# Mutating a nanobody against the flagellar secretion chaperone FliS

Target, FliS from Thermoleophilia: MTHQSRALSDQSQYTARAVQTASPGQLVVMLYDGMIRFLGKAKAGFASGAPGDAGLALGRAQAICTELRVSLDMTQGEIAANLAGIYDWISEEMTAARLDQDVQRIDRMLPMIADLREAWAQIANTPKPQTGAGRPVVGVNLAG

Starting nanobody, numbered sequentially: EVQLVESGGGLVQAGGSLRLSCVASGILSKDGLLAWYRQPPGNERDWVATILSDKTYSADSVKGRFTVSRDNAKNTLYLQMNSLEPEDTATYYCWDNGRKIWGQGTLVTVSS

Here is the predicted structure of the unmutated complex.
């Protein structure tokens, strides 16, 4: 474990610690980007007086959040449990935003989602891999 | 069964400061989502601030004035409130997202 890997772990422990050749970390980042994009569409729907469009976009964002949630490897202990709780909270906020047509709940979620996305992106782009771990990192369980 | 107990509320003049504490009877999740909410008299509960790991997030109405922090050794979540305004008058609640529990609240009254 290098100094660089330790520093990333301290800032990004809600994301995977393993270094990967490109797939699982980048897939997680793509899911986060999709969720952020649909949350943006939901805000635009509310701003334009189209709550039906906003509700559809929130549903799509929530589906991505569910994918992230069910992909967690719960054998990874406290980090996985904390991420599960965060995804559950985000999903509940999306439901409430849709039911109450409350754009402020979207504004509450977005900075946190963006920070989590950035943490995953930093892990996915780390140039100095630790030992050659072959399994997916916490937060993404592609092996099942 | 874990319980959350808020304290530190009271009557304070506008411009003053208070520090609220939320003490858990068990271990607070070290990296879980913890938050402060407030309920002004006659109004719905509003989000105030969240701490998640080493990151904090605050409502625009309190940004720059309120700071959330935690002391894991003491199982305590804090809310430092500076430059208090009469609009900050509310019952303040802590929220432990991992356990889905609320505290019972502490009243803050800000007089002009």
């Amino acid at each position: 474990m290098t100094h660089q890997s330790r520093a990333l772990s301290d800032q990004s422990q809600y994301t995977a610690r393993a270094v990967q050749t490109a797939s699982p970390g980048q897939l997680v980042v793509m899911l986060y980007d999709g969720m952020i994009r649909f949350l943006g569409k939901a805000k635009a729907g509310f701003a334009s007086g189209a709550p039906g469009d906003a509700g559809l976009a929130l549903g799509r964002a929530q589906a991505i959040c569910t994918e992230l949630r069910v992909s967690l490897d719960m054998t990874q202990g406290e980090i996985a449990a904390n991420l599960a709780g965060i995804y559950d909270w985000i999903s509940e906020e999306m439901t409430a935003a849709r039911l109450d047509q409350d754009v402020q709940r979207i504004d509450r979620m977005l900075p946190m989602i963006a920070d989590l996305r950035e943490a995953w992106a930093q892990i996915a782009n780390t140039p100095k891999p630790q030992t050659g771990a072959g399994r997916p990192v916490v937060g993404v369980n592609l092996a099942g | 069964e874990v319980q959350l107990v808020e304290s530190g509320g009271g009557l304070v003049q506008a411009g003053g400061s208070l520090r609220l504490s939320c003490v858990a009877s068990g271990i607070l999740s070290k990296d879980g989502l913890l938050a402060w909410y407030r309920q002004p008299p006659g109004n719905e509960r509003d989000w105030v601030a969240t701490i998640l790991s080493d990151k904090t997030y605050s409502a625009d109405s309190v940004k720059g004035r309120f700071t959330v922090s935690r002391d894991n050794a003491k199982n305590t979540l804090y809310l430092q409130m500076n430059s208090l305004e009469p609009e900050d008058t509310a019952t303040y609640y802590c929220w432990d997202n991992g356990r889905k529990i609320w505290g019972q609240g502490t009243l803050v009254t800000v007089s002009s």

Every structure and binding effect here comes from a structure prediction model, so each is at best a reasonable guess, not a measurement.

## Trial 1: L52M

In the binder's CDR2 loop, L52 rests against target I86. What happens when it becomes methionine?

Prediction: L52M is strongly favored by the calculation. M52 keeps the contact with target I86 and also reaches target M112. A longer, unbranched side chain probably spans this hydrophobic surface more easily than leucine. This variant becomes the parent, the design on which further mutations are made.

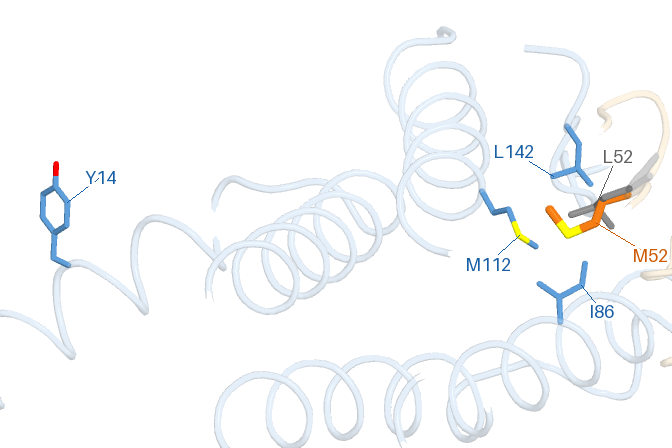
L52M with target Y14, I86, M112 and L142, showing the old side chain in gray, the new one in orange and target residues in blue. The close-ups each come from a single predicted structure, whose polar contacts are dashed; the text goes by what most predictions agree on, which may be fewer bonds.

## Trial 2: K30P

Binder K30, in CDR1, only grazes target E78. How does proline fare here?

Prediction: The mutation is expected to hurt, and K30 stays. P30 makes a backbone hydrogen bond to target N82, so the contacts alone do not explain the result. Proline's ring may restrict the loop unfavorably.

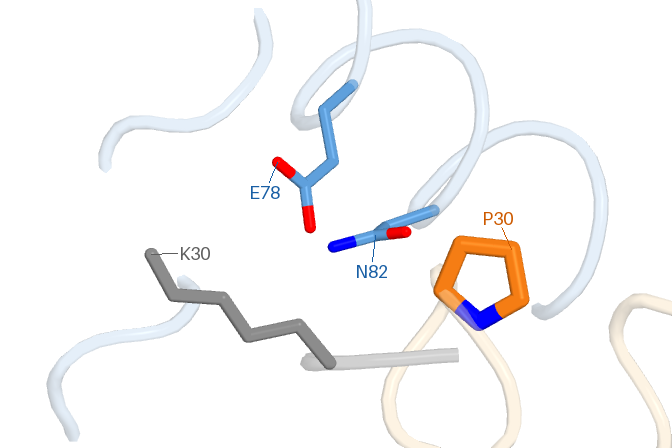
K30P with target E78 and N82.

## Trial 3: N97D

In CDR3, binder N97 hydrogen-bonds to the backbone of target G85 and lies against target W89. What does exchanging its amide for a carboxylate do?

Prediction: N97D is predicted to impair binding and is dropped. D97 touches target G85 and hydrogen-bonds to the backbone of target I86, but leaves W89. Binder K100 gains a salt bridge to target D88, which apparently cannot offset the lost packing or the likely cost of partly burying a charge.

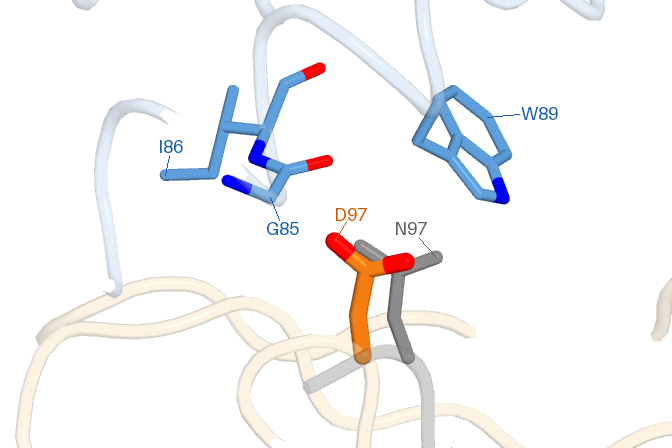
N97D with target G85, I86 and W89.

## Trial 4: Y57D

Binder Y57, in CDR2, lies across target P111, M112 and D115 and hydrogen-bonds to D115. What is the effect of aspartate here?

Prediction: The variant is far less likely to bind, by the model, which finds no reliable placement for it. Aspartate removes the aromatic surface and would put a negative charge near target D115; both probably contribute. The parent keeps Y57.

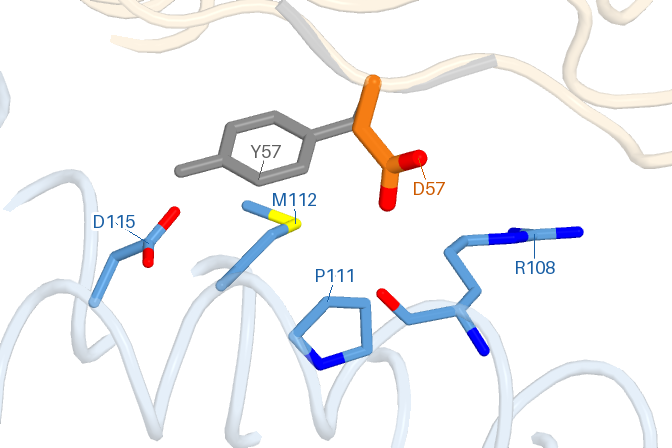
Y57D laid onto the parent's pose, with target R108, P111, M112 and D115.

## Trial 5: Y57V

Valine is small, uncharged and hydrophobic. How does it compare with binder Y57 against target P111, M112 and D115?

Prediction: Y57V is strongly disfavored by the calculation and is set aside. The binding arrangement is again uncertain. Hydrophobic character alone seems insufficient, since valine has neither the reach of tyrosine nor its hydroxyl.

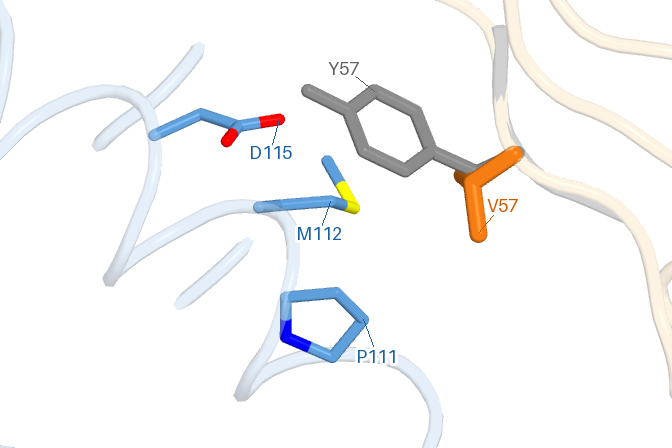
Y57V laid onto the parent's pose, with target P111, M112 and D115.

## Trial 6: Y57W

Tryptophan, like tyrosine, is aromatic and can donate a hydrogen bond. What happens when it replaces binder Y57 beside target P111, M112 and D115?

Prediction: This change is predicted to destabilize the complex greatly, so Y57 remains. No dependable pose emerges from which to read contacts. The larger ring system may fit poorly where tyrosine sits.

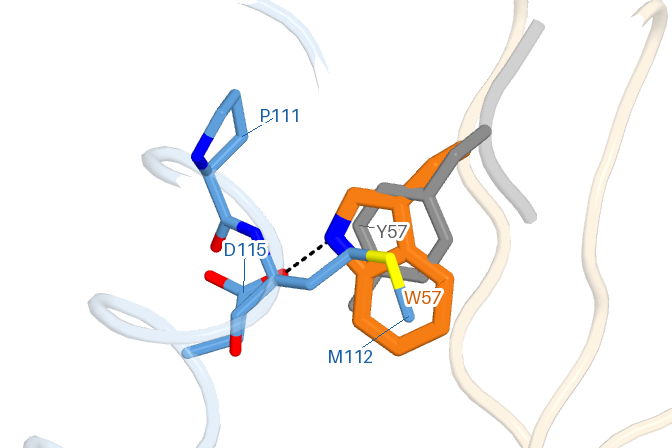
Y57W with target P111, M112 and D115.

## Trial 7: S53F

Binder S53, next to M52 in CDR2, has no consistent contact with the target. What does phenylalanine do in its place?

Prediction: S53F is predicted to improve binding. F53 nestles among target I79, L83, I86 and L116. These helical residues offer a hydrophobic patch that the ring can probably bury, whereas serine is too short and polar. The parent now carries L52M+S53F.

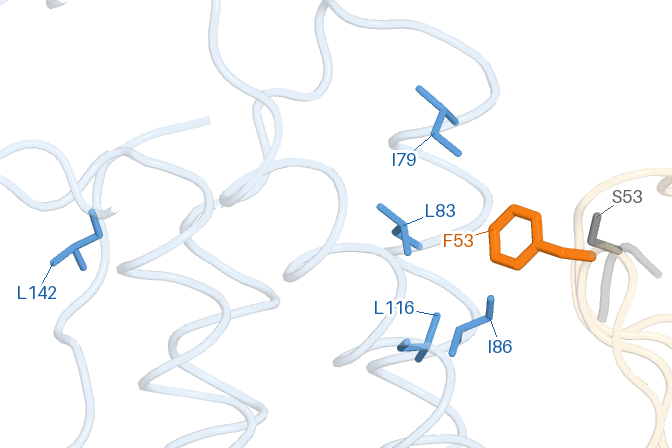
S53F with target I79, L83, I86, L116 and L142.

## Trial 8: K55W

Binder K55, also in CDR2, leans against target D115. How does the complex respond to tryptophan here?

Prediction: The mutation is expected to hurt badly, and K55 is retained. The nanobody adopts a different pose, with W55 against target G34, R37, F38 and I64. A flexible, positive lysine may suit the area around acidic D115 better than a bulky ring does. Contacts made in another pose cannot simply be added to the original interface.

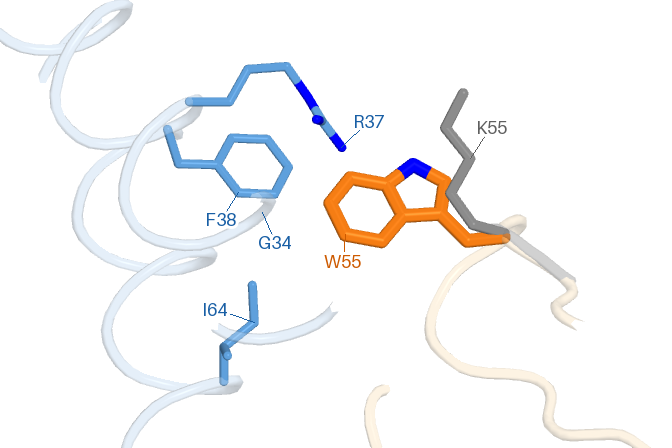
K55W with target G34, R37, F38 and I64, the parent laid onto the variant's pose.

## Trial 9: L33Y

In the parent, CDR1 residue L33 contacts target I86 and W89. What follows from changing it to tyrosine?

Prediction: Binding is predicted to stay about the same, and the parent keeps L33. Y33 holds on to target W89 and trades I86 for M112, which binder T50 now touches too. The gains and losses in packing plausibly cancel.

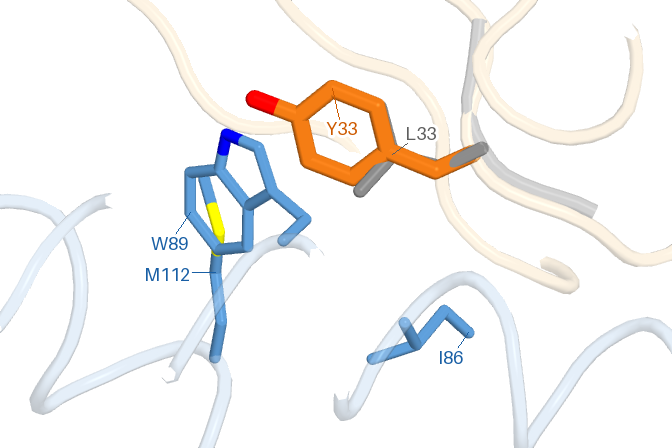
L33Y with target I86, W89 and M112.

## Trial 10: Y57V

With F53 in the parent, binder Y57 still covers target P111, M112 and D115 and hydrogen-bonds to D115. How does valine fare in this background?

Prediction: Once more, the variant is much less likely to bind, by the model, and is discarded. It cannot be placed on the target with any certainty, suggesting that the extra packing from F53 does not make up for the tyrosine.

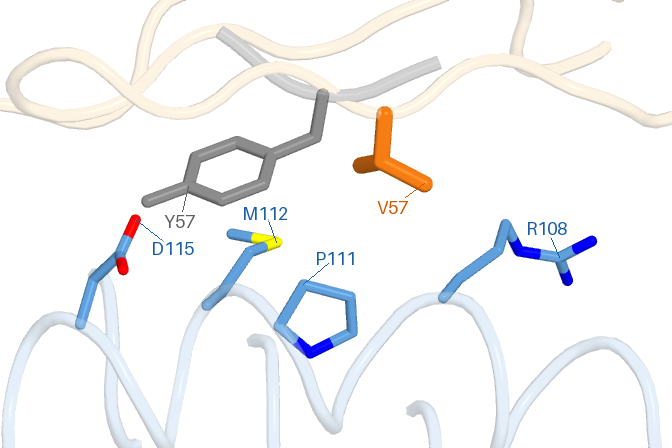
Y57V with target R108, P111, M112 and D115.

## Trial 11: L33A

Binder L33 sits against target I86 and W89. What happens when its side chain is shortened to alanine's methyl group?

Prediction: L33A is predicted to impair binding severely and is not kept. A33 only brushes target I86 and no longer reaches W89. Binder W47 gains a contact with target M112, but this probably does little to fill the space left by leucine.

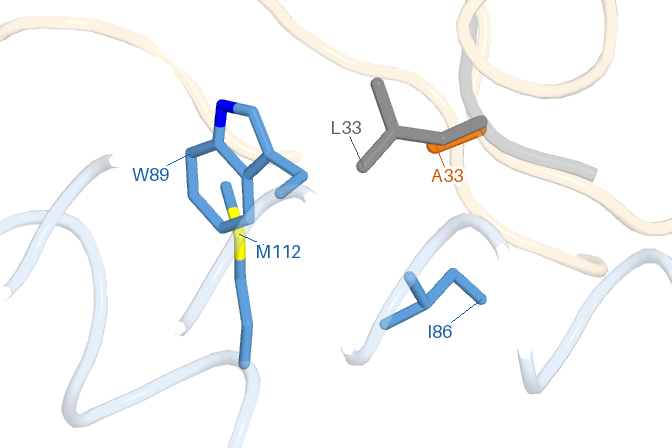
L33A with target I86, W89 and M112.

## Trial 12: G98N

Binder G98, in CDR3, makes no lasting contact with the target. What is the effect of asparagine here?

Prediction: G98N is expected to help. N98 forms a hydrogen bond to target N82, and this pairing of polar residues is the likely source of the gain. The parent becomes L52M+S53F+G98N.

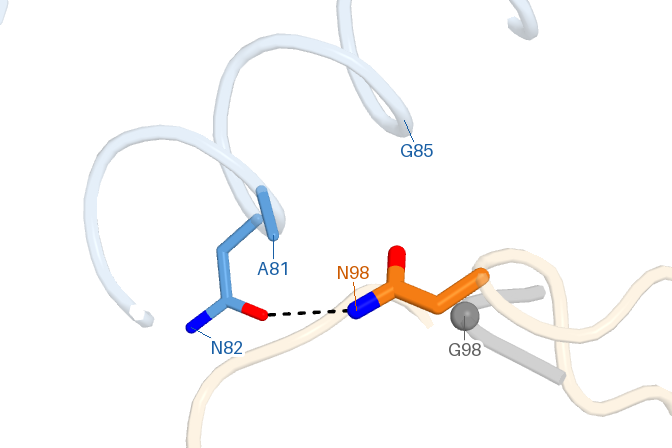
G98N with target A81, N82 and G85.

## Trial 13: L33S

Binder L33 still meets target I86 and W89 in this parent. How does the small, polar serine compare?

Prediction: The calculation strongly disfavors L33S, so leucine stays. S33 makes only glancing contact with target I86. Binder T50 picks up target M112, while binder Y37 loses its hydrogen bond to target W89. Since alanine also fares poorly and tyrosine is tolerated, position 33 seems to need enough bulk to reach W89.

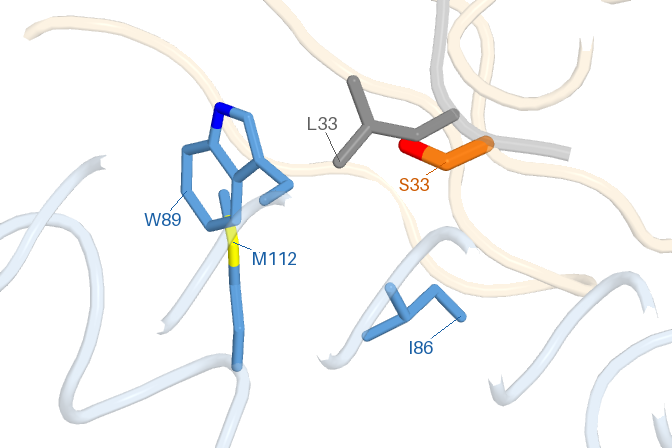
L33S with target I86, W89 and M112.

## Trial 14: M52L

Binder M52 now touches target I86, M112 and L116. With F53 and N98 present, what does returning to leucine do?

Prediction: The reversal is predicted to destabilize the complex substantially, and M52 is kept. L52 reaches only target I86, and the pose shifts. Binder K30 loses its backbone hydrogen bond to target E78, binder L33 leaves target I86, and binder F53 leaves target I79. Methionine thus appears to help seat the surrounding interface as well as supplying its own contacts.

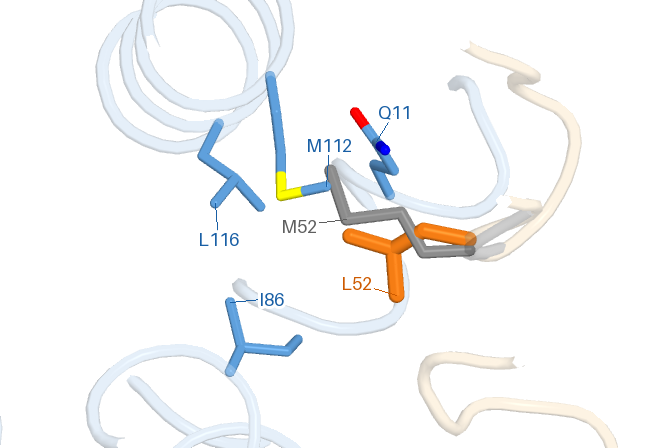
M52L with target Q11, I86, M112 and L116, the parent laid onto the variant's pose.

## Trial 15: Y57W

Binder Y57 retains its contacts with target P111, M112 and D115, including the hydrogen bond. How does tryptophan fare alongside F53 and N98?

Prediction: Y57W is again expected to hurt greatly and is rejected. This time the contacts can be read: W57 keeps target M112 and D115, hydrogen bond included, but loses P111. Binder L33 parts from target I86, and binder Y37 and N97 lose their interactions with target W89, although binder K100 gains a salt bridge to target E92. Accommodating the larger ring probably disturbs the fit elsewhere.

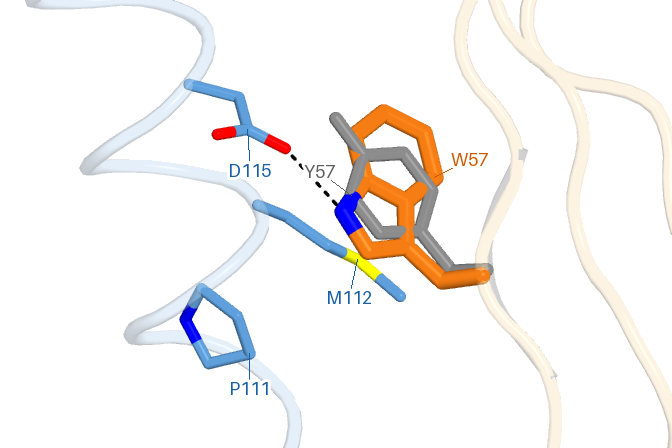
Y57W with target P111, M112 and D115, the parent laid onto the variant's pose.

## Trial 16: K30R

In the parent, binder K30 makes a backbone hydrogen bond to target E78. What happens with arginine in this position?

Prediction: The calculation is essentially indifferent, and the parent is unchanged. R30 makes the same bond to target E78. Arginine preserves the positive charge, and a backbone interaction presumably depends little on which of these side chains is attached.

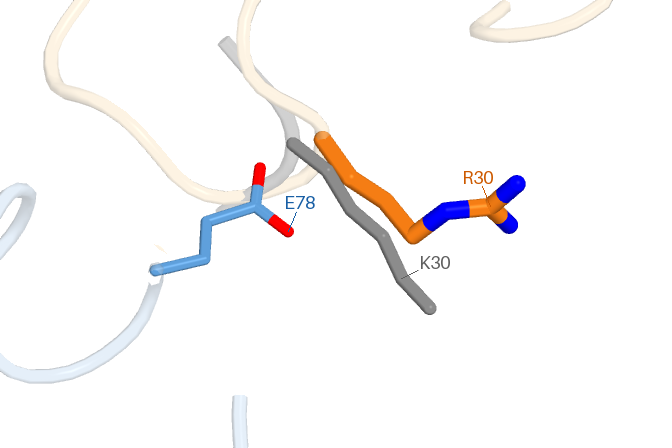
K30R with target E78.

## The final design: L52M+S53F+G98N

The best design overall has this sequence: EVQLVESGGGLVQAGGSLRLSCVASGILSKDGLLAWYRQPPGNERDWVATIMFDKTYSADSVKGRFTVSRDNAKNTLYLQMNSLEPEDTATYYCWDNNRKIWGQGTLVTVSS

It is far more likely to bind than the starting nanobody, by the model. Its interface is confidently predicted and lies on helical parts of the target, from E78 to E92 and from R108 to L116.

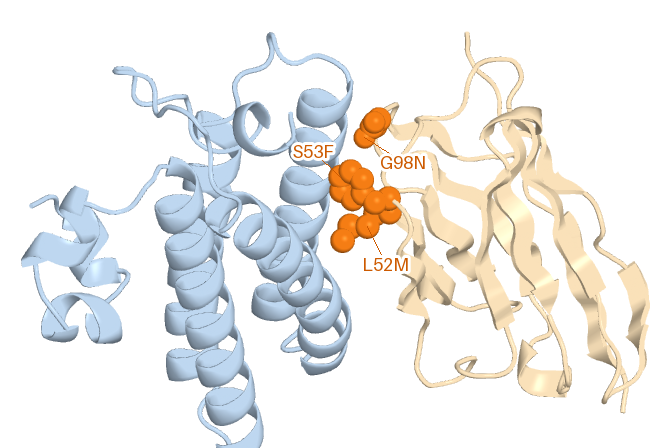
The final complex, with the target in pale blue, the binder in pale orange and the side chains of L52M+S53F+G98N as orange spheres.

## What this target wants from a binder

The predictions favor hydrophobic coverage of target I79, L83, I86, W89, M112 and L116. On the binder, that means a flexible methionine at 52, a phenylalanine ring at 53 and a sizable residue at 33, either leucine or tyrosine. At 57 they strongly prefer tyrosine over every replacement tried, probably because it combines a good fit against target P111 and M112 with a hydrogen bond to D115.

Around this core, the calculation favors asparagine at binder 97 and 98, facing the target's G85 backbone and N82 respectively. It prefers lysine to tryptophan at binder 55 and accepts lysine or arginine at 30. Binder framework residues Y37 and W47 meet target W89 and R108, but their importance is untested.

The changes to avoid in the binder, by these predictions, are small side chains at 33, leucine at 52, proline at 30, aspartate at 97, tryptophan at 55, and aspartate, valine or tryptophan at 57.